# Redesigning a three-helix minibinder against an anti-sigma factor antagonist

Target, an anti-sigma factor antagonist from Thermomonosporaceae: MPHGAGEPADTTPPDPLRIRSGTRGPCLVVAAEGELTILTADLLREHVLADMRALTGPPLVVLDVGEVSFCDSSGLNALIVLWKAAHRADGELVLARPERRFRTIIERSGLDRHLIAHPSADEAVEALTRR
Starting binder, a minibinder of 82 residues: SDDEDVKKFKKSLKFFKKQIERFAKKGNKKSRKKARELLRLLMIEVLLFVLPVARRSGASEEEIEKVEKRLRKFVEKMLESD

Computed backbone of the complex, before any changes:
């Protein structure tokens, strides 16, 4: 008879983060899908920093987060680091398609004064292209 | 929902605890700096969780404002640093 054998293993895997990059007009458009957490935030940060370094001139970055289902404080930190990097290079970084919960975090944290969100990637690209 | 929010928070805390312990165990200067960074991010995560709970629980507007001010101060400092 089994006795004490069966503590359930914690089988919950971390959610992966998928990142896709491309250019649309003068803008670097990066799309992220999944969760931005302590396990994935560095992946996003390093990916976008590398993309920005490959550009000539001030980076105009649209970070499309429409498929990001969860963002913790590590995710927020990554967004701040990326925003600062674009700003230091005389560019700009904006968000596209943050879902309501994500938008609420940005607003409550006061980050909405710096990290602008647009309802679509097209609108974000248009806004950055006009500058 | 409340249940989904608590579930996500517990998941985040578990990951934070695991990583903080990992870096604290290593003991070198770089790992200690990383552990302190993670502790600061954990504090922000707690504040992000507490706000909706406090509102549902009937916390006063002054109590809510204090929590929001702490959160905004952490974010502003992150924007200004390095």
């Amino acid at each position: 008879m089994p006795h004490g054998a069966g503590e359930p293993a914690d089988t919950t895997p971390p959610d992966p983060l998928r990142i896709r990059s491309g250019t649309r007009g003068p803008c670097l458009v990066v799309a992220a899908e999944g969760e931005l957490t302590i396990l994935t935030a560095d992946l996003l940060r390093e990916h976008v920093l590398a993309d920005m370094r490959a550009l000539t001139g001030p980076p105009l970055v649209v970070l499309d987060v429409g498929e990001v289902s969860f963002c913790d404080s590590s995710g927020l930190n990554a967004l701040i680091v990326l925003w600062k990097a674009a700003h230091r290079a005389d560019g700009e970084l904006v968000l596209a398609r943050p879902e309501r919960r994500f938008r609420t975090i940005i607003e409550r944290s006061g980050l909405d004064r710096h990290l602008i969100a647009h309802p679509s990637a097209d609108e974000a690209v248009e806004a950055l292209t006009r500058r | 929902s409340d249940d989904e929010d608590v579930k996500k928070f517990k998941k985040s805390l578990k990951f934070f605890k695991k990583q903080i312990e990992r870096f604290a165990k290593k003991g070198n200067k770089k790992s200690r700096k990383k552990a302190r960074e993670l502790l600061r991010l954990l504090m922000i995560e707690v504040l992000l969780f507490v706000l909706p709970v406090a509102r549902r629980s009937g916390a006063s507007e002054e109590e809510i404002e204090k929590v929001e001010k702490r959160l905004r101060k952490f974010v502003e400092k992150m924007l200004e640093s390095d």

The target site joins several kinds of surface. I38 and L39 form a nonpolar patch, and F70 leads into a polar stretch, D72, S73 and S74. Beyond lie I105, the positively charged R101 and R108, and a last area around I80, W83 and K84. The binder's helix 1 faces I38, F70 and R101, helix 2 crosses S73 and reaches R108, and helix 3 covers S109 to L111 and the I80 area. No structure or effect described here has been tested in the laboratory; all of them are model predictions.

Each round tries its edits on the best design so far.

## Round 1: Q19I

What happens when Q19, a polar residue on binder helix 1, becomes the nonpolar isoleucine?

Result: The edit ranks worse, so the starting design stays the best so far. Q19 rests against target I38, and I19 keeps that contact and adds L39. Farther off, binder L51 loses its packing on R108 and L71 its packing on S109. The local contacts look no poorer, so they don't explain the drop.

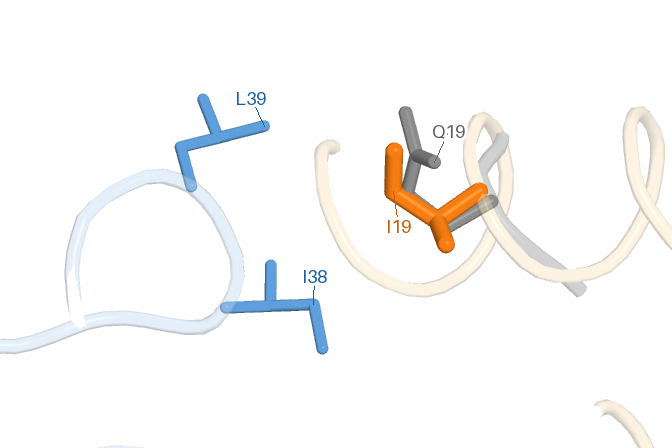
Close-up of Q19I with target residues I38 and L39; the old side chain is gray, the new one orange and the target blue. Only one of the repeated predictions is pictured each time, with dashes for its possible hydrogen bonds; some don't hold up in repeat predictions, and the text doesn't count them.

## Round 2: K8N

K8 is a positively charged residue on binder helix 1. Does it matter if a shorter, neutral asparagine takes its place?

Result: Hardly at all, by the model; the edit ranks level and is not carried forward. K8 forms a salt bridge with target E35 and packs on F70. N8 keeps only the F70 contact, which suggests that the salt bridge adds little to predicted binding.

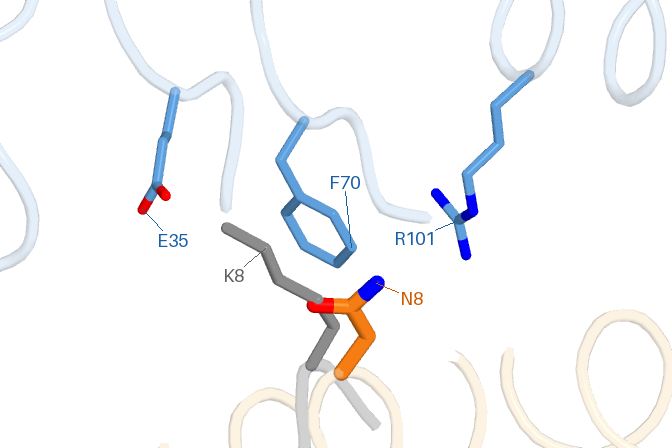
Close-up of K8N with target residues E35, F70 and R101.

## Round 3: L41N/E45Y

Two neighbors on binder helix 2 change together: nonpolar L41 to polar asparagine, and acidic E45 to the large aromatic tyrosine. How does the pair fare?

Result: It comes out far behind in the prediction, and the best design so far is unchanged. L41 packs on target S73 and N77, and its backbone hydrogen-bonds to S73. E45 packs on D72, despite their like charges, and its side chain hydrogen-bonds to the backbone of S73. With both edits in place, the model can't settle either new residue against the target. The swaps in polarity and size may both hurt, but this round can't separate them.

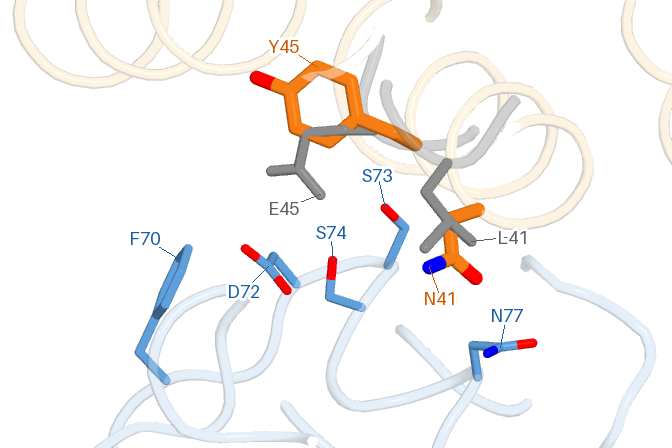
Close-up of L41N/E45Y with target residues F70, D72, S73, S74 and N77.

## Round 4: Q19L

Position 19 again, now with leucine. Does this nonpolar side chain behave as isoleucine did?

Result: No, it ranks about the same as the best design so far, which stays in place. L19 packs on target I38, just as Q19 does. Being nonpolar therefore can't by itself account for the poorer showing of Q19I.

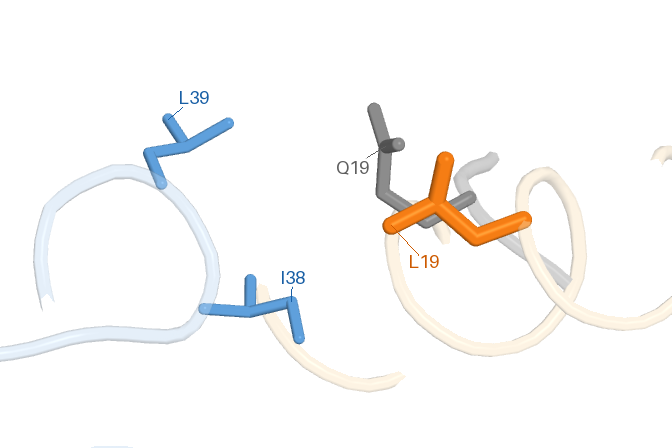
Close-up of Q19L with target residues I38 and L39.

## Round 5: L48E

L48 sits mid-helix 2 on the binder. Can a negatively charged glutamate stand in for this leucine?

Result: The edit is computed to be unfavorable and is dropped. L48 packs on target I105. E48 still touches I105 and gains a salt bridge with R108, yet binder L79 loses its packing on I80 and W83, and R72 its contact with G110. A likely reason is that a charge sits poorly beside nonpolar I105, at a cost the salt bridge doesn't repay.

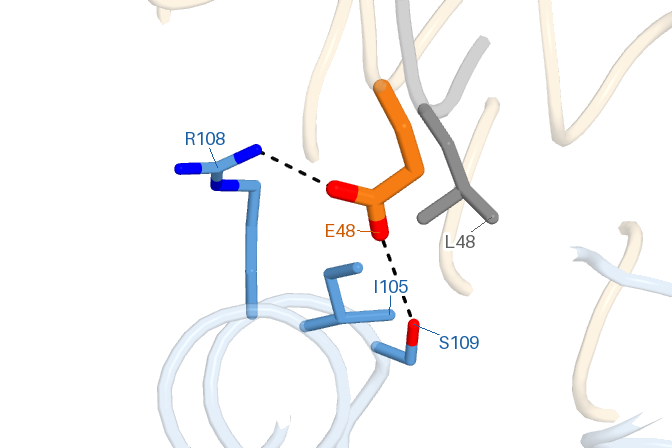
Close-up of L48E with target residues I105, R108 and S109.

## Round 6: F16Y/D82M

On helix 1, F16 gains a hydroxyl group as tyrosine, while D82, the binder's last residue, becomes nonpolar methionine. What does the pair do?

Result: Predicted binding is about the same, so neither edit is kept. Y16 holds F16's packing on target I38 and adds hydrogen bonds to D72, S73 and S74. M82 packs on V81 and K84, which D82 hardly meets. Against these gains, binder L51 loses R108, L79 loses H114, and the S81 backbone loses its hydrogen bond to K84. Gains and losses may cancel, though the two edits can't be judged apart.

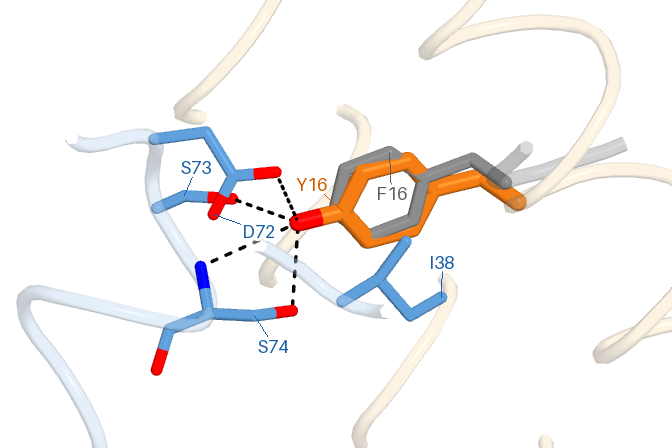
Close-up of F16Y with target residues I38, D72, S73 and S74.

## Round 7: F9Q

F9 is a large aromatic residue on binder helix 1. What if it becomes polar glutamine?

Result: The edit ranks better and is carried forward. F9 makes no steady contact with the target, whereas Q9 packs on F70 and R101. Binder D5 also packs on R101 now, and L41 on S74. Polar glutamine probably suits a place beside charged R101 better than phenylalanine does.

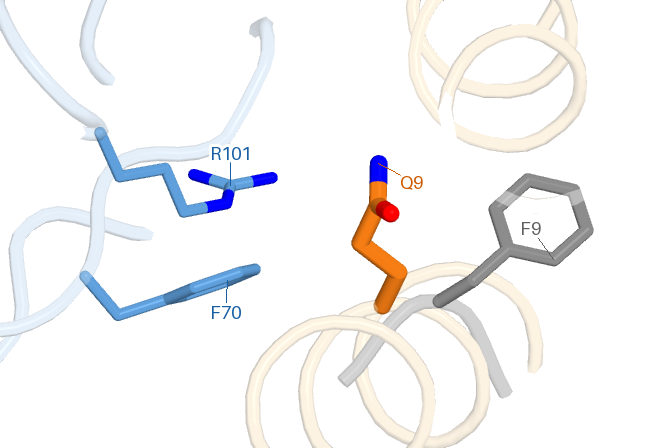
Close-up of F9Q with target residues F70 and R101.

## Round 8: E21K

Farther along helix 1, does reversing the charge of binder E21 change anything?

Result: The ranking barely moves, and the best design so far stands. Neither E21 nor K21 has a steady target contact, which probably explains the small effect. The D5 salt bridge with R101 and the Q9 packing on R101 do drop out of this model, with no clear penalty.

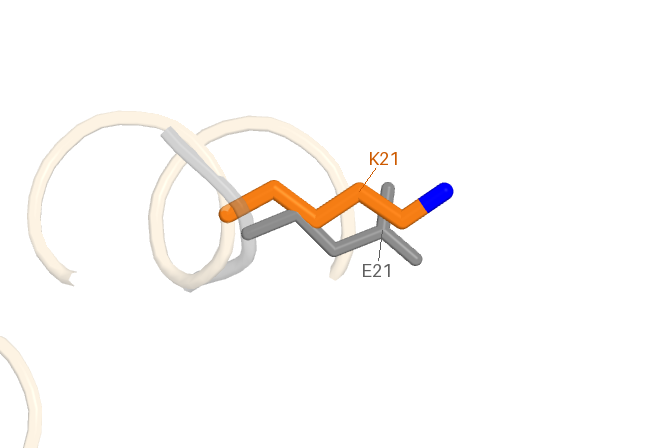
Close-up of E21K, with no target residue close enough to be drawn.

## Round 9: D5Y

D5, near the start of binder helix 1, is acidic. Could an aromatic tyrosine do its job?

Result: About equally well, by the model, so D5 stays. D5 packs on target R101 and forms a salt bridge with it. Y5 packs on F70, R101 and I105 instead, while binder D2 takes up a salt bridge with R101. The wider aromatic packing and the D2 salt bridge may together make up for the lost charge.

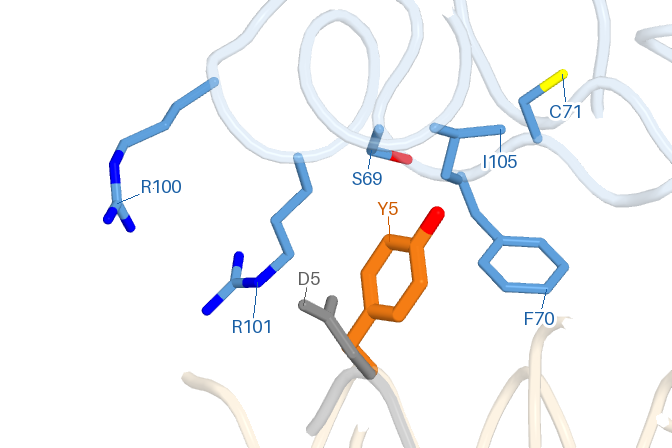
Close-up of D5Y with target residues S69, F70, C71, R100, R101 and I105.

## Round 10: E45T

E45, on binder helix 2, carries a negative charge close to target D72. What does a smaller, neutral threonine do there?

Result: This version is far less likely to bind, by the model, and is set aside. E45 packs on D72 and hydrogen-bonds to the backbone of S73. T45 hydrogen-bonds to the S73 side chain but loses the D72 packing. The like charges are gone, but threonine is probably too short to fill the same space.

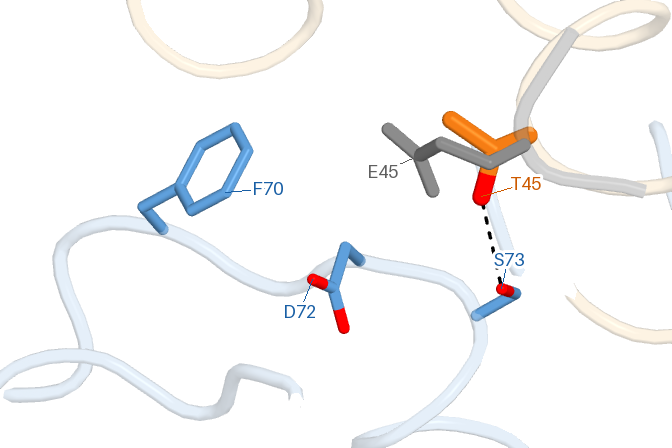
Close-up of E45T with target residues F70, D72 and S73.

## Round 11: E45Q

Glutamine is nearly the size of glutamate but has no charge. How does it do at binder position 45?

Result: It comes out ahead in the prediction and joins the best design so far. Q45 keeps both the packing on target D72 and the hydrogen bond to the backbone of S73. What disappears is the negative charge facing D72, the likeliest source of the gain.

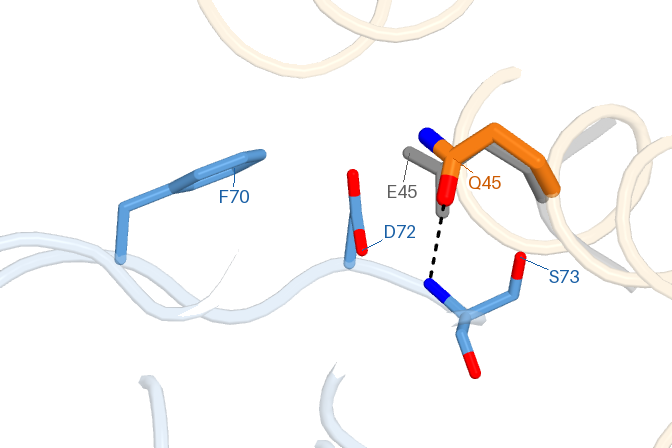
Close-up of E45Q with target residues F70, D72 and S73.

## Round 12: L71V

Does trimming L71, on binder helix 3, to the smaller valine matter?

Result: Not noticeably; the two rank alike, and leucine stays. L71 packs on target R108 and S109, and V71 reaches only S109. The R108 contact seems to count for little here.

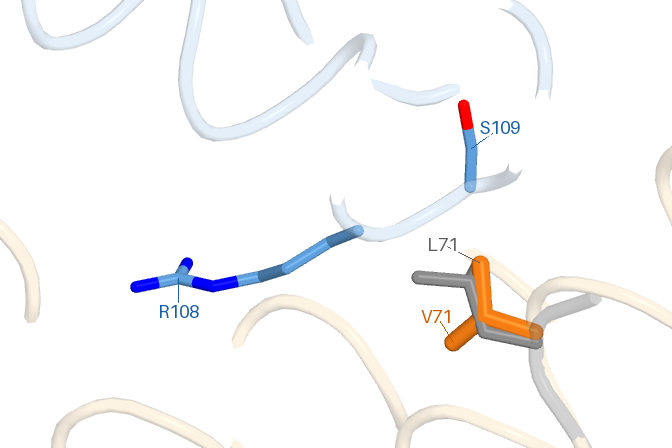
Close-up of L71V with target residues R108 and S109.

## Round 13: Q19K

Can binder position 19 take a positive charge?

Result: It can, with no real change in rank, and Q19 is retained. Q19 now touches target I38 and L39, and K19 keeps only I38. A long side chain can probably lie along I38 even with a charged end.

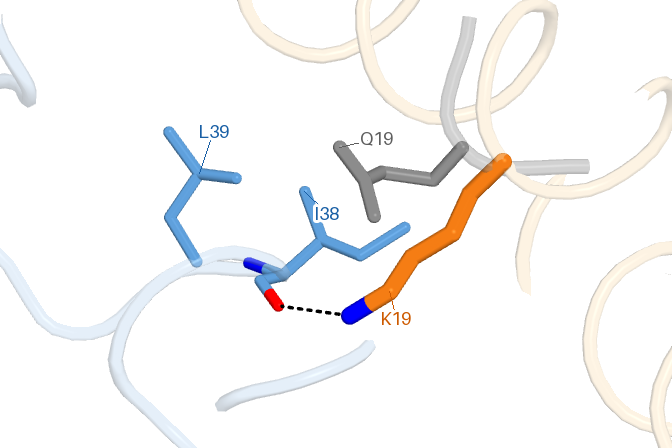
Close-up of Q19K with target residues I38 and L39.

## Round 14: K8T/L41H

Here K8 on helix 1 becomes threonine and L41 on helix 2 becomes histidine. What follows from the two together?

Result: Predicted binding is far weaker, and both edits are discarded. K8 has its salt bridge with target E35 and its packing on F70; L41 packs on S74 and N77, with a backbone hydrogen bond to S73. Neither replacement is placed with confidence. As K8N cost nothing, suspicion falls on the loss of nonpolar L41, but no round tests L41H alone.

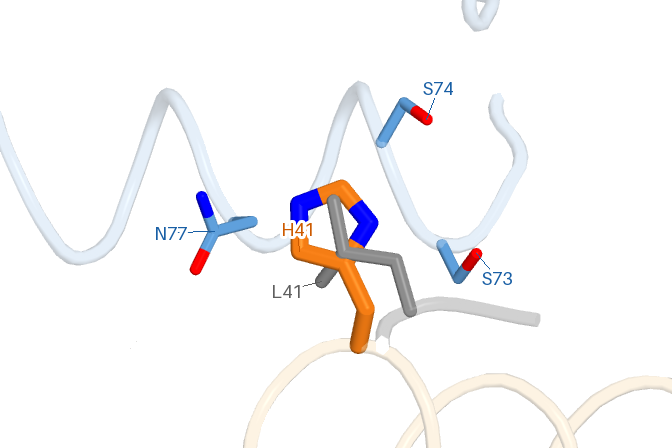
Close-up of L41H with target residues S73, S74 and N77.

## Round 15: S81R

S81 lies in the loop at the end of the binder. What does a large, positively charged arginine do there?

Result: The prediction is essentially unchanged, and serine stays. At this position the backbone hydrogen-bonds to target K84, before and after. That contact doesn't rely on the side chain, which probably explains the tolerance.

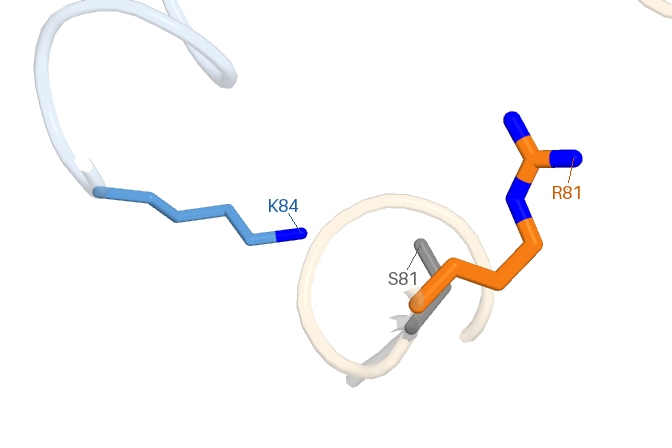
Close-up of S81R with target residue K84.

## Round 16: R72L/S81Q

On binder helix 3, charged R72 becomes nonpolar leucine, and S81 becomes glutamine. Does the pair help or hurt?

Result: It ranks worse and goes no further. R72 packs on target S109 and G110, which L72 scarcely meets, while Q81 keeps the backbone hydrogen bond to K84. Elsewhere, binder E68 loses a salt bridge with R108. The weaker contact at 72 is a plausible cause, but the edits came together.

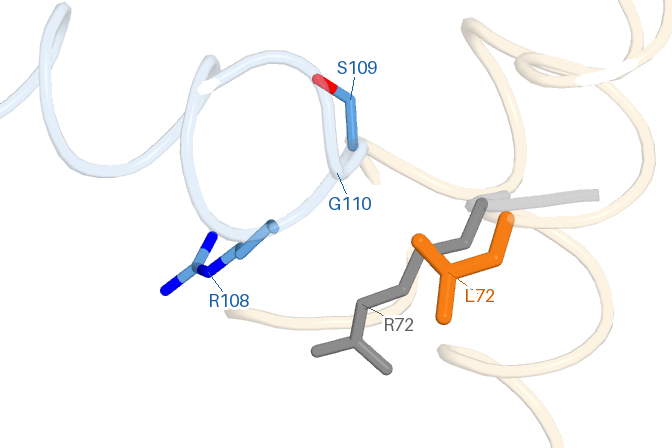
Close-up of R72L with target residues R108, S109 and G110.

## Round 17: K8E

What if the charge at binder position 8 is reversed?

Result: Again the ranking holds about level, and K8 remains. E8 gives up the salt bridge with target E35, forms one with R101 and still packs on F70. One salt bridge probably stands in for the other.

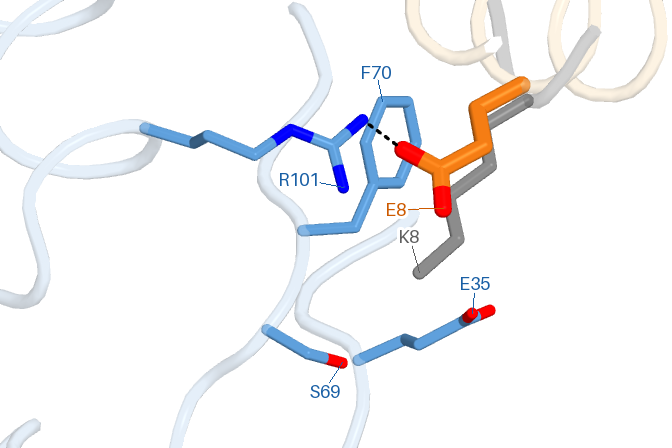
Close-up of K8E with target residues E35, S69, F70 and R101.

## Round 18: S81Q

How does S81Q do without R72L beside it?

Result: It is neither ahead nor behind, and the best design so far is kept. The backbone hydrogen bond to target K84 persists. Since S81Q alone is neutral, the poorer rank of the earlier pair points to R72L.

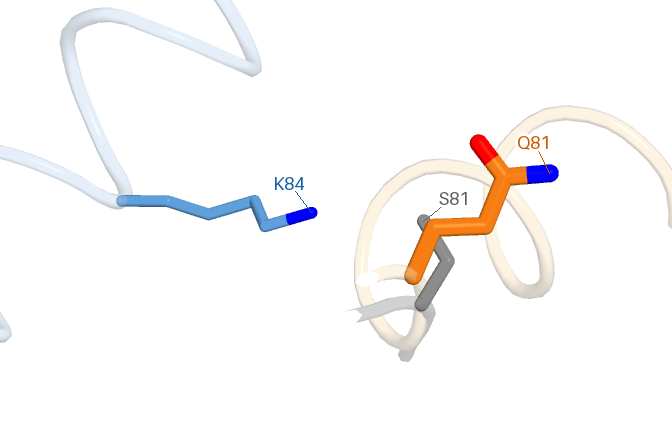
Close-up of S81Q with target residue K84.

## Round 19: F16H/R72Q

Two binder positions change at once: F16 to histidine on helix 1, and R72 to glutamine on helix 3. Where does this leave the design?

Result: The pair is computed to be favorable and is carried forward. H16 keeps F16's packing on target I38, adds D72, and hydrogen-bonds to S73 and S74. Q72 still packs on S109 and G110 and gains a hydrogen bond to the backbone of R108. Added polar contacts at both places may help, but the credit can't be divided.

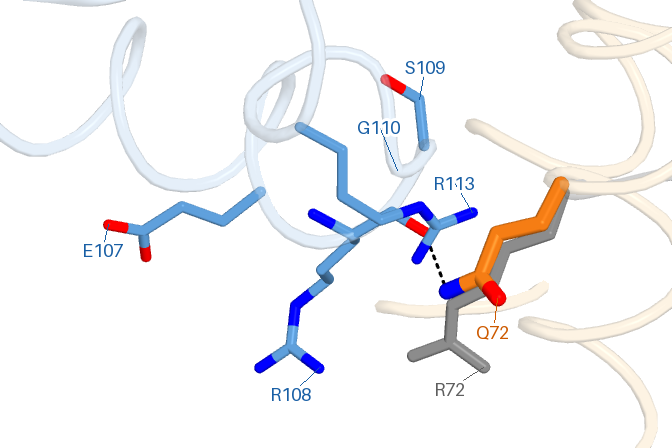
Close-up of R72Q with target residues E107, R108, S109, G110 and R113.

## The final design

The best design overall is the one from round 19, carrying F9Q, F16H, E45Q and R72Q. It ranks far better than the starting design, and its predicted interface is confident.

Final binder: SDDEDVKKQKKSLKFHKKQIERFAKKGNKKSRKKARELLRLLMIQVLLFVLPVARRSGASEEEIEKVEKRLQKFVEKMLESD

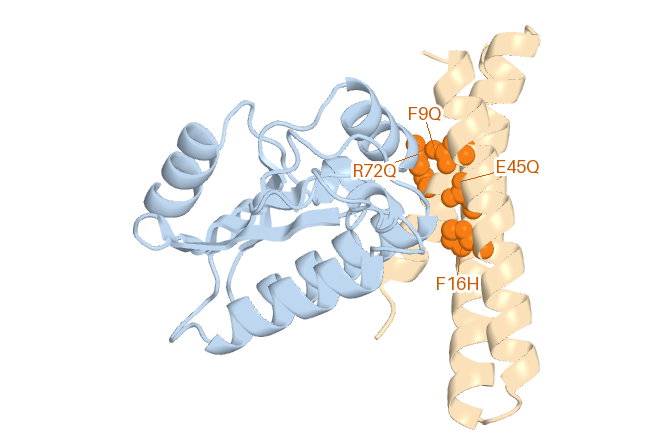
The whole final complex, with the target in pale blue, the binder in pale orange and the side chains that differ from the start as orange spheres.

## What this target wants from a binder

The predictions favor a binder whose helix 2 fits closely over D72 and S73. Position 45 wants a neutral side chain of glutamine's length: glutamate brings a like charge near D72, and threonine falls far behind. Position 41 is best left as leucine, since both polar replacements sank in the ranking, though each had a partner edit. Position 48, beside I105, should stay nonpolar.

On helix 1, position 16 needs a side chain that packs on I38. Phenylalanine, tyrosine and histidine all do so, and histidine, which also bonds to the serines, is in the final design, though it was tested only alongside R72Q. Glutamine is favored over phenylalanine at position 9, near F70 and R101. Position 19 accepts glutamine, leucine or lysine, but not isoleucine, for reasons the contacts leave open. Positions 5 and 8 are forgiving: an acid or tyrosine serves at 5, and lysine, asparagine or glutamate at 8.

On helix 3, position 72 favors a polar side chain that can reach S109 and G110, and leucine there is best avoided. Position 71 takes leucine or valine. At position 81 the backbone makes the contact with K84, so the side chain matters little.

Above all, the predictions warn against placing negative charge next to D72, charge against I105, or a short side chain where position 45 must span the gap.